A nanobody against a HicB family protein

The starting design is a 119-residue nanobody modelled against a HicB family protein from Candidatus Atribacteria bacterium HGW-Atribacteria-1, possibly just one domain of it. Every structure and binding effect described here comes from prediction, not experiment.

Target: MKKEMIYIILTYMINKEDKMFFAHCPELDIASQGETVEEANNNLKDAVILYLDTIEELGTREEIFKKRNIKIYHYKPKPTSRKINMPKSYNNFPFITQQAMSIT

Starting design: QVQLVESGGGLVQAGGSLRLSCTASGRNLDTFGIAWFRQAPGKEREFLATVDWGDGNTYYMDSVKGRFTISRDKGKNTVYLQMDSLKPEDTAVYYCTAREKGKKGSGYWGQGTQVTVSS

Co-folded model of the target and the binder:
Amino acid sequence: MKKEMIYIILTYMINKEDKMFFAHCPELDIASQGETVEEANNNLKDAVILYLDTIEELGTREEIFKKRNIKIYHYKPKPTSRKINMPKSYNNFPFITQQAMSIT
Amino acid sequence: QVQLVESGGGLVQAGGSLRLSCTASGRNLDTFGIAWFRQAPGKEREFLATVDWGDGNTYYMDSVKGRFTISRDKGKNTVYLQMDSLKPEDTAVYYCTAREKGKKGSGYWGQGTQVTVSS
């Protein structure tokens, strides 16, 4: 069995609203929340992974990527933002980062 | 192995509410995410919401914002989808699925429950 390494780039947008933090992945339109930036971000990552695994099982992943204009990379791409390092205190929102994600 | 059984579907008028249940059995679910999907006639299955069984955190699709709420009751091994302000376009078969975090492969699926919203 051959395993092809494929990647996508996803955007994680984190906003503070009142006493909560909200994370959003606009490419997939999935959101999460948390009491800290790190919690909101980690919750979003978990939700995205579960979603991607599910649509792969359903056989609809590539159709969804096409509809949402998500580019598939056959090498690990270098996104425009740096790898996420989430200190617990932020001064500016929205906090926006991009990450390459393996979807093999 | 996990078995999932959905219930609570039925016929409801637009503007009404329903609460769907997904009861799980078979094993400890602390490392699982439990999600609701739906499939309208002629369409692909659409993600709605996920709850992390272990910590109770929820995650949802913006398309149902403010109308649908996912929750869980560990004592009853059950995940709920509370659906309010229902519209005819919410008519679909609703499925729950359970998937262990960090593991690739097939998830567990229930049989689905039909929700029909009349105008």

Numbering runs sequentially along each chain, without an antibody scheme. The binder's framework residues F37, R45, F47 and W109 cover target I30, Y51, T54 and L58. CDR2 lies by target S32, N43 and A47, and the backbone of binder Y60 pairs with the target strand at A31. CDR3 sets R99 and K104 against the acidic helix residues D53, E56 and E57 of the target.

Each variant edits the binder and is compared with the running best, initially this design.

Q: In CDR2, Y59 rests against target S32, N43 and A47. What does Y59D do?

A: Predicted affinity rises sharply, and Y59D is carried forward. Aspartate keeps the contacts with target S32 and A47. The site lies between a strand and a helix, where a short side chain probably fits more easily than a ring.

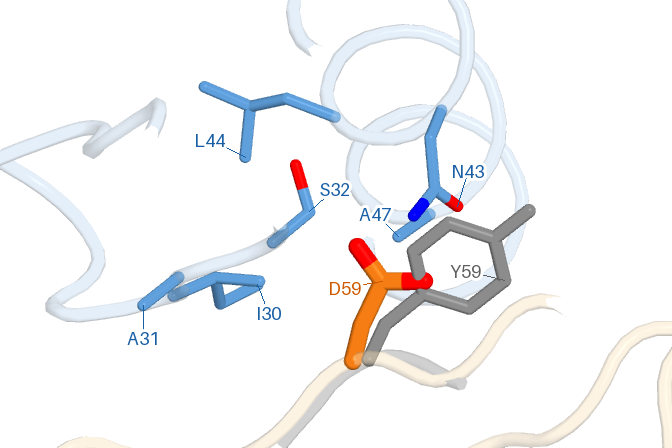
Y59D near target S32, N43 and A47, with the old side chain gray, the new one orange and target residues blue. The close-ups each come from a single predicted structure, whose polar contacts are dashed; the description keeps to bonds found in a majority of the models.

Q: G33 in CDR1 grazes target L50, and S106 in CDR3 grazes target E57. How do G33L and S106N fare together?

A: The pair is expected to enhance affinity and joins the running best. Leucine packs against target D46 and L50, asparagine lies against target E57, and binder A35 and F37 now reach L50 too. Covering that hydrophobic residue may help, though neither edit is tested alone.

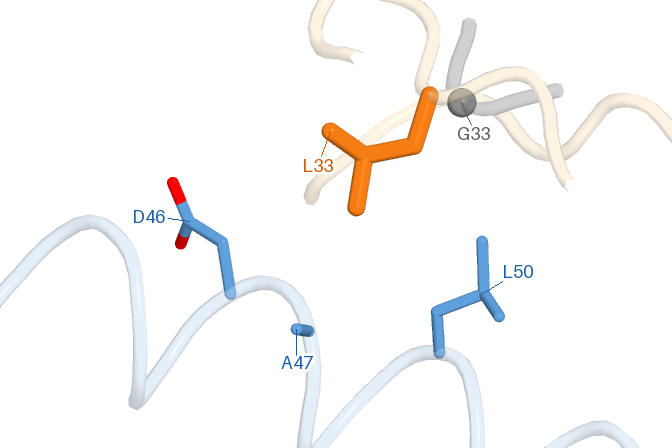
G33L beside target D46, A47 and L50.

Q: L33 contacts target D46 and L50. In CDR2, D52 sits near the like-charged target D46, while N57 hydrogen-bonds to target E39 and touches N43. What follows from L33Y, D52N and N57G?

A: Predicted affinity falls, and the edits are dropped. Tyrosine adds a hydrogen bond to target D46 and the like-charge pairing disappears. However, glycine loses the bond to target E39, and binder F37 and F47 leave target L50. These losses may outweigh the gains.

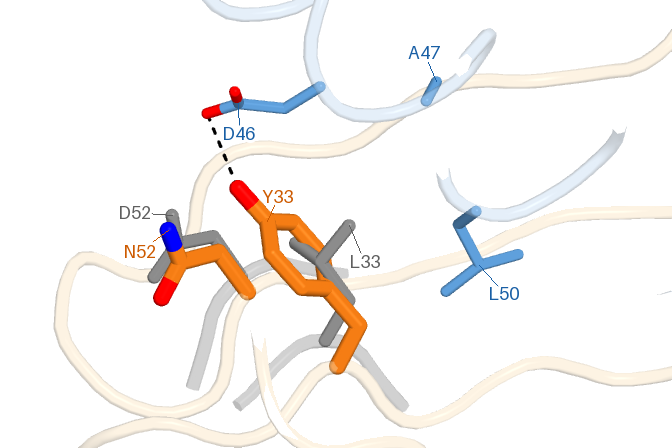
L33Y and D52N with target D46, A47 and L50.

Q: T31 in CDR1 has no lasting target contact, D59 now touches target S32, N43 and A47, and N106 lies against target E57. What about T31N, D59Y and N106S?

A: This variant is expected to reduce affinity greatly and is set aside. N31 stays clear of the target, S106 only brushes target E57, and Y59 hydrogen-bonds to target N43. The returning ring is the likeliest cause, given the Y59D result.

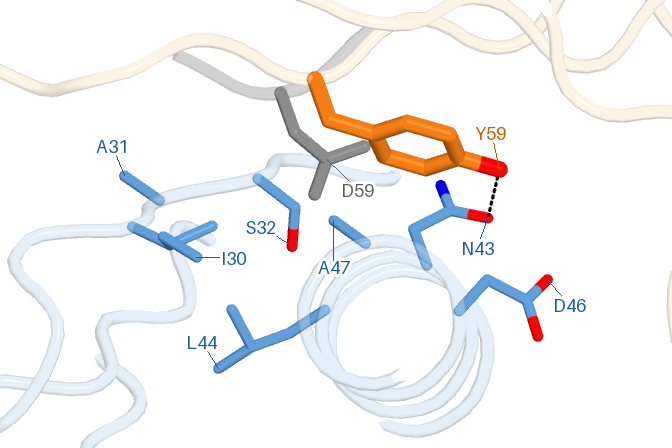
D59Y among target S32, N43, D46 and A47.

Q: L33 meets target D46 and L50, N57 bonds to target E39, and D59 contacts target S32, N43 and A47. How does the design respond to L33F, N57D and D59Q?

A: Predicted affinity falls steeply, so the running best stands. Phenylalanine loses target L50, D57 brings a negative charge near target E39, and the longer Q59 keeps the same neighbours. Lost packing, repulsion and crowding could each contribute.

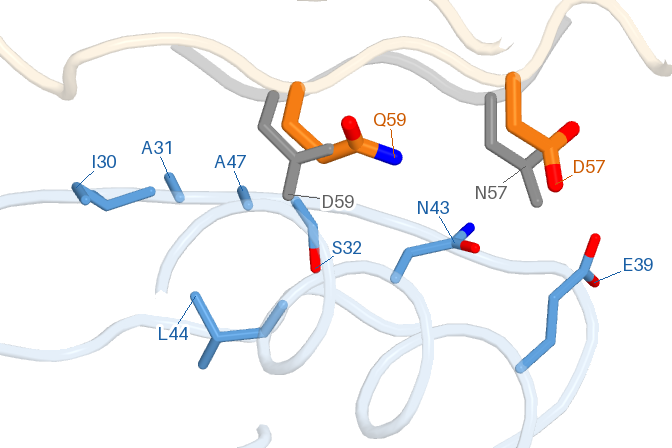
D59Q and N57D near target S32, E39, N43 and A47.

Q: N57 hydrogen-bonds to target E39 and rests on N43. What happens with N57V alone?

A: A large fall in predicted affinity rules it out. Valine still touches target N43, but its side chain cannot hydrogen-bond. This polar patch seems to suit an amide.

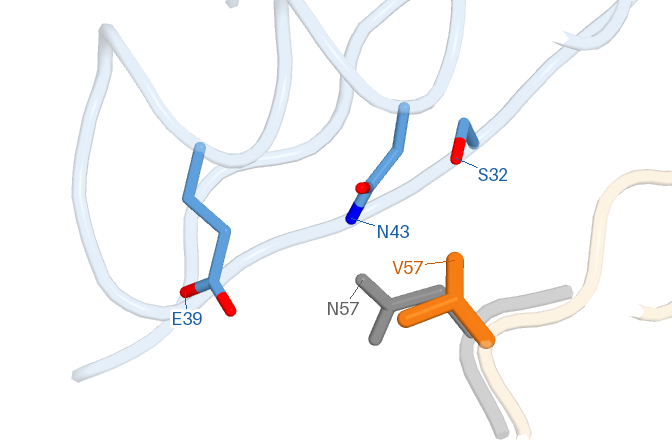
N57V with target S32, E39 and N43.

Q: In CDR3, R99 lies along target L50 and D53 and forms a salt bridge with E57, while K101 grazes target D46. What do R99F and K101Y do?

A: They are expected to reduce affinity severely and are discarded. The model cannot place this variant with confidence, so its contacts are unknown. Losing positive charge beside an acidic helix is a plausible cause.

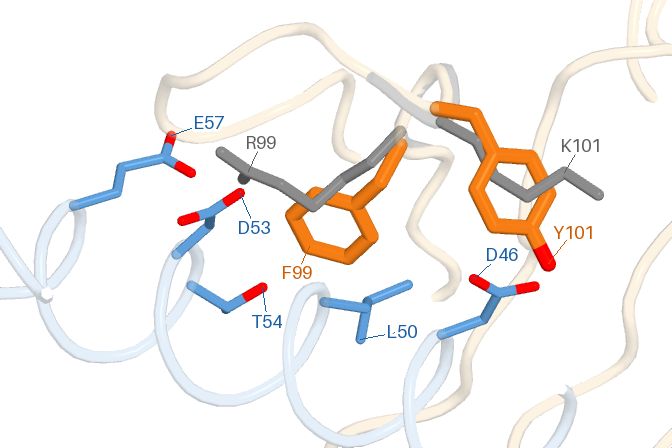
R99F and K101Y, overlaid on the earlier design's pose, near target D46, L50, D53 and E57.

Q: R99 pairs with target E57, which also hydrogen-bonds to the backbone of G107 in CDR3. What comes of R99K and G107N?

A: Predicted affinity is essentially unchanged, and the running best stays. Lysine keeps the packing but forms its salt bridge with target D53. N107 retains the backbone bond and adds a hydrogen bond to target T54. Preserving the positive charge may be why the pair is tolerated.

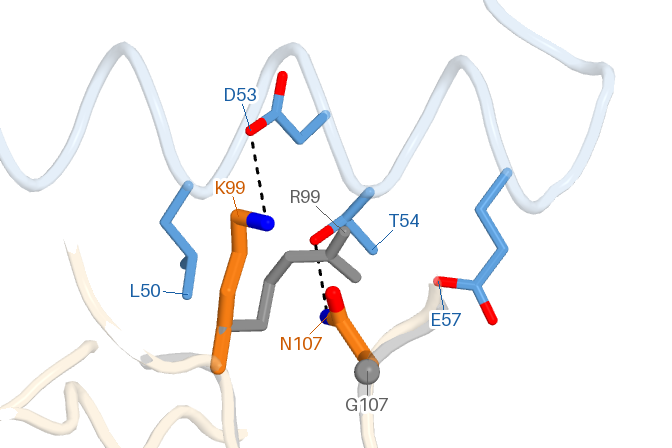
R99K and G107N beside target L50, D53, T54 and E57.

Q: A35 in CDR1 sits against target L50, and K101 brushes target D46. How do A35V and K101S fare?

A: Predicted affinity falls a long way, and neither edit is kept. No reliable pose emerges. Valine may crowd target L50, or the lost charge may matter.

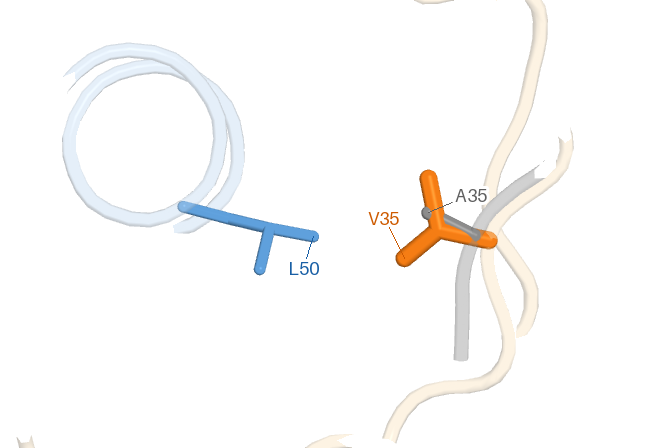
A35V next to target L50.

Q: R99 contacts target L50, D53 and E57. What does R99Y do by itself?

A: It is expected to reduce affinity greatly and is dropped. The binder's placement becomes uncertain. Tyrosine cannot form a salt bridge, and this lone edit supports a need for a flexible, positive side chain here.

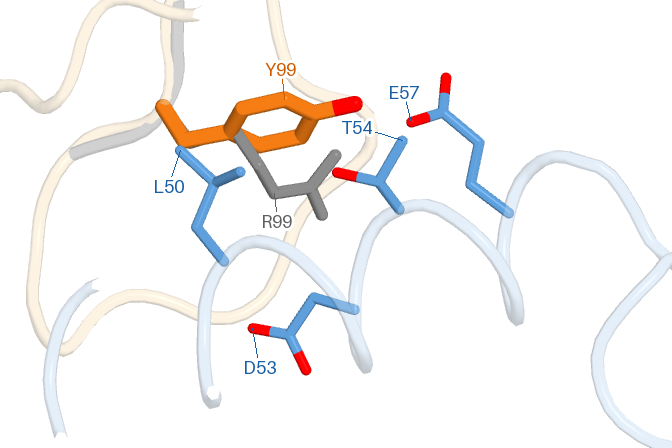
R99Y, overlaid on the earlier design's pose, with target L50, D53, T54 and E57.

Q: R99 and the G107 backbone both engage target E57, while K104 now only skims target T104. What follows from R99Q, K104R and G107A?

A: Predicted affinity falls sharply, leaving the running best in place. There is no dependable pose to inspect. Neutral glutamine gives up the salt bridge, which fits the other results at 99, but the accompanying edits could share the blame.

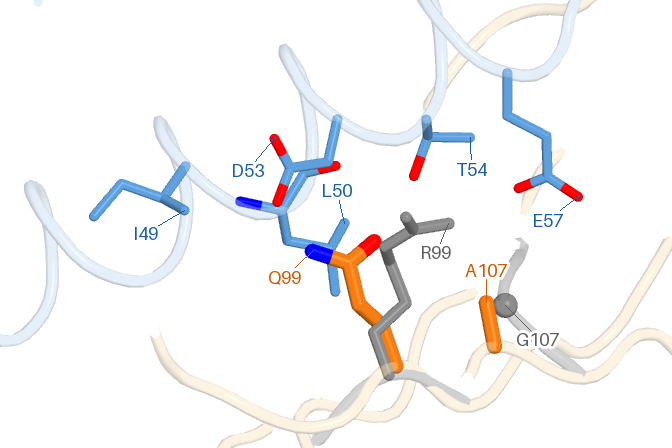
R99Q and G107A, overlaid on the earlier design's pose, near target L50, D53, T54 and E57.

Q: G107 bonds to target E57 through its backbone. What is the effect of G107L?

A: The edit is expected to reduce affinity substantially and is left behind. The model settles on no clear pose. Asparagine was tolerated here alongside R99K, so size alone is an unlikely explanation. A nonpolar side chain may suit target T54 and E57 poorly.

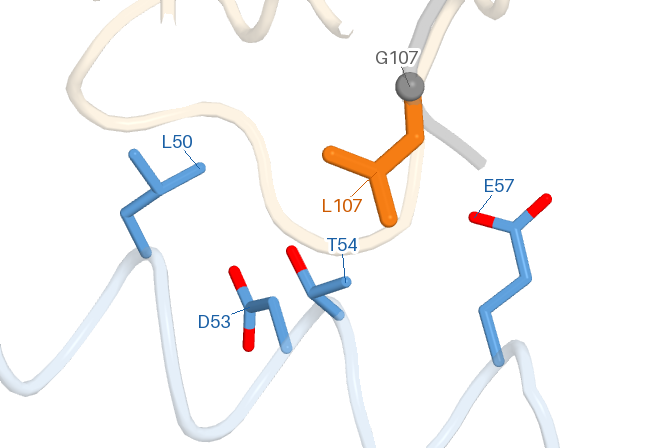
G107L beside target L50, D53, T54 and E57.

Q: D59 lies against target S32, N43 and A47. What about D59K?

A: Predicted affinity falls far below that of the running best, which stays. The pose is too uncertain to read. Lysine may be too long for the site, and it also reverses the charge.

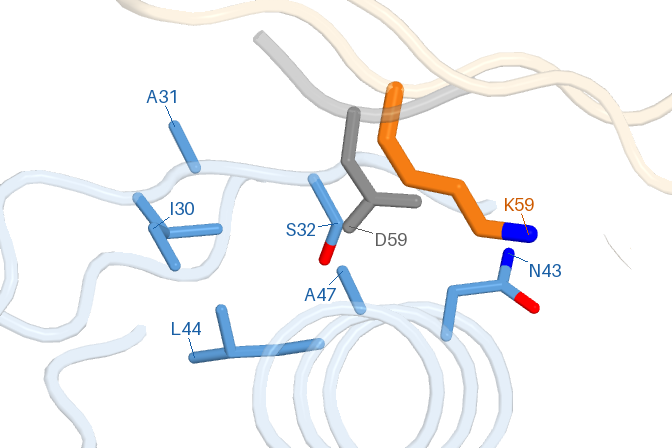
D59K among target A31, S32, N43 and A47.

Q: A35 touches target L50, and K104 grazes target T104. What do A35F and K104N do together?

A: Again the fall in predicted affinity is large, and the edits are discarded. No trustworthy pose results. A ring may not fit where alanine already meets target L50, though the lost lysine could also count.

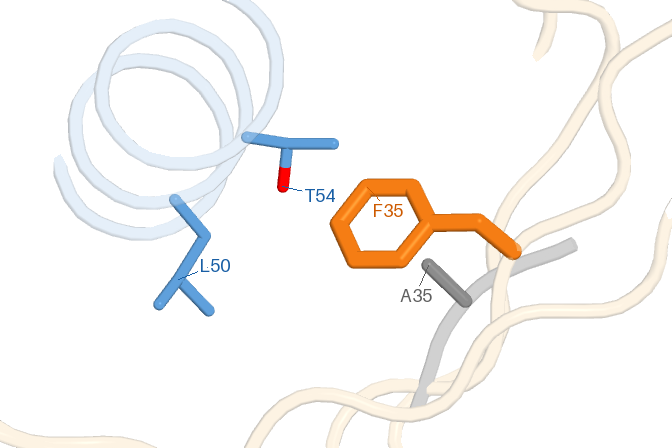
A35F with target L50 and T54.

Q: G54 in CDR2 makes no lasting target contact, N57 bonds to target E39, and D59 touches target S32, N43 and A47. How do G54A, N57S and D59Y fare?

A: They are expected to reduce affinity greatly and are not kept. Binder A54 stays out of contact, S57 only brushes target E39 and N43, and Y59 hydrogen-bonds to N43. That bond apparently cannot offset the ring's bulk and the missing amide.

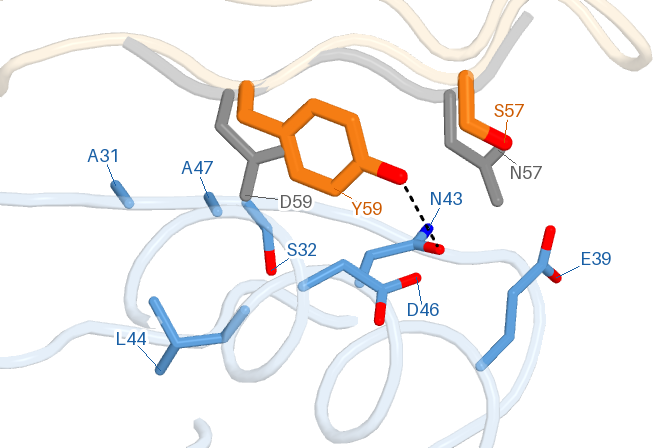
D59Y and N57S near target S32, E39, N43 and A47.

Q: L33 contacts target D46 and L50, D59 meets target S32, N43 and A47, and N106 rests on target E57. What happens with L33M, D59T and N106S?

A: Predicted affinity rises, and this variant becomes the running best. Methionine additionally reaches target A47, while threonine touches target A31 and hydrogen-bonds to S32. Binder M61 gains contact with target I30, and S106 only skims target E57. A closer fit at 33 and 59 probably helps, but no edit can be credited separately.

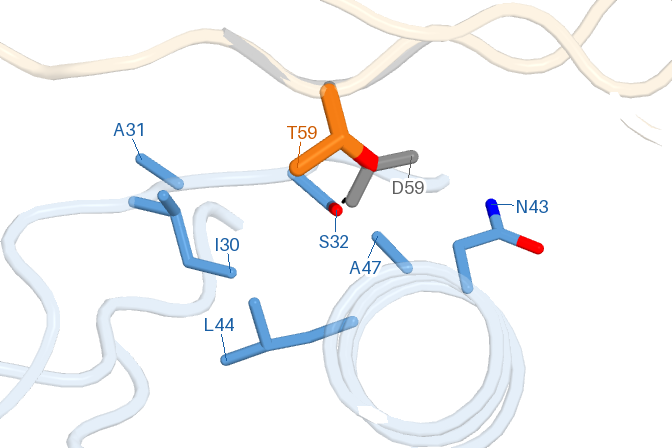
D59T with target A31, S32, N43 and A47.

Q: T59 contacts target A31, S32 and A47 and hydrogen-bonds to S32. What does T59Y do?

A: Predicted affinity falls heavily, so threonine stays. Tyrosine touches target N43 but loses A31 and the bond to S32. Binder M33 and M61 also lose target A47 and I30, respectively, suggesting that the ring disturbs the surrounding fit.

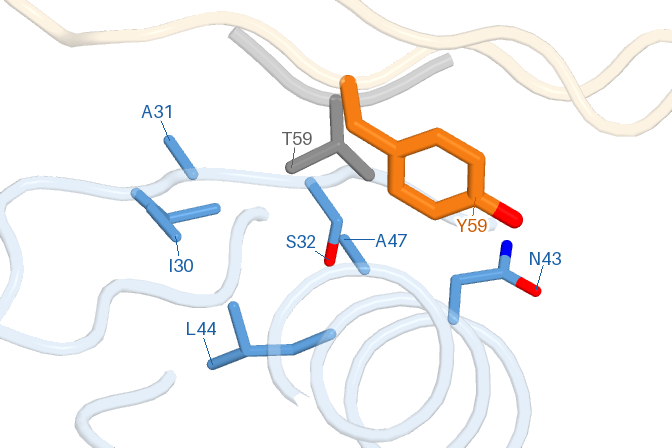
T59Y beside target I30, A31, S32, N43 and A47.

The best design overall comes from the L33M, D59T and N106S variant and differs from the start only by G33M and Y59T. Its predicted affinity is far higher, and its interface is modelled with confidence.

Final design: QVQLVESGGGLVQAGGSLRLSCTASGRNLDTFMIAWFRQAPGKEREFLATVDWGDGNTTYMDSVKGRFTISRDKGKNTVYLQMDSLKPEDTAVYYCTAREKGKKGSGYWGQGTQVTVSS

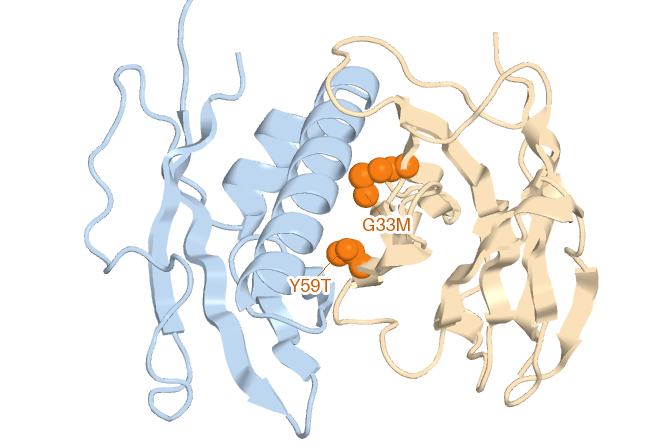
The final complex, with the target pale blue, the binder pale orange and side chains that differ from the start as orange spheres.

For this target, the predictions favor a short side chain at binder position 59, threonine or aspartate, beside target S32 and A47. They favor asparagine at 57, which bonds to target E39 or, in the final design, N43. At 99 they favor a positive residue facing target D53 and E57, with lysine a possible substitute for arginine. Less directly, they support methionine or leucine at 33 and alanine at 35, over target L50. The framework packing by binder F37, R45, F47 and W109 and the Y60 backbone pairing persist in the final model, though none was edited.

The clearest things to avoid, by these predictions, are tyrosine or lysine at binder position 59, valine at 57, tyrosine at 99 and leucine at 107. Rings at 33, larger residues at 35 and other neutral residues at 99 also look unfavorable, but were tried only alongside other edits.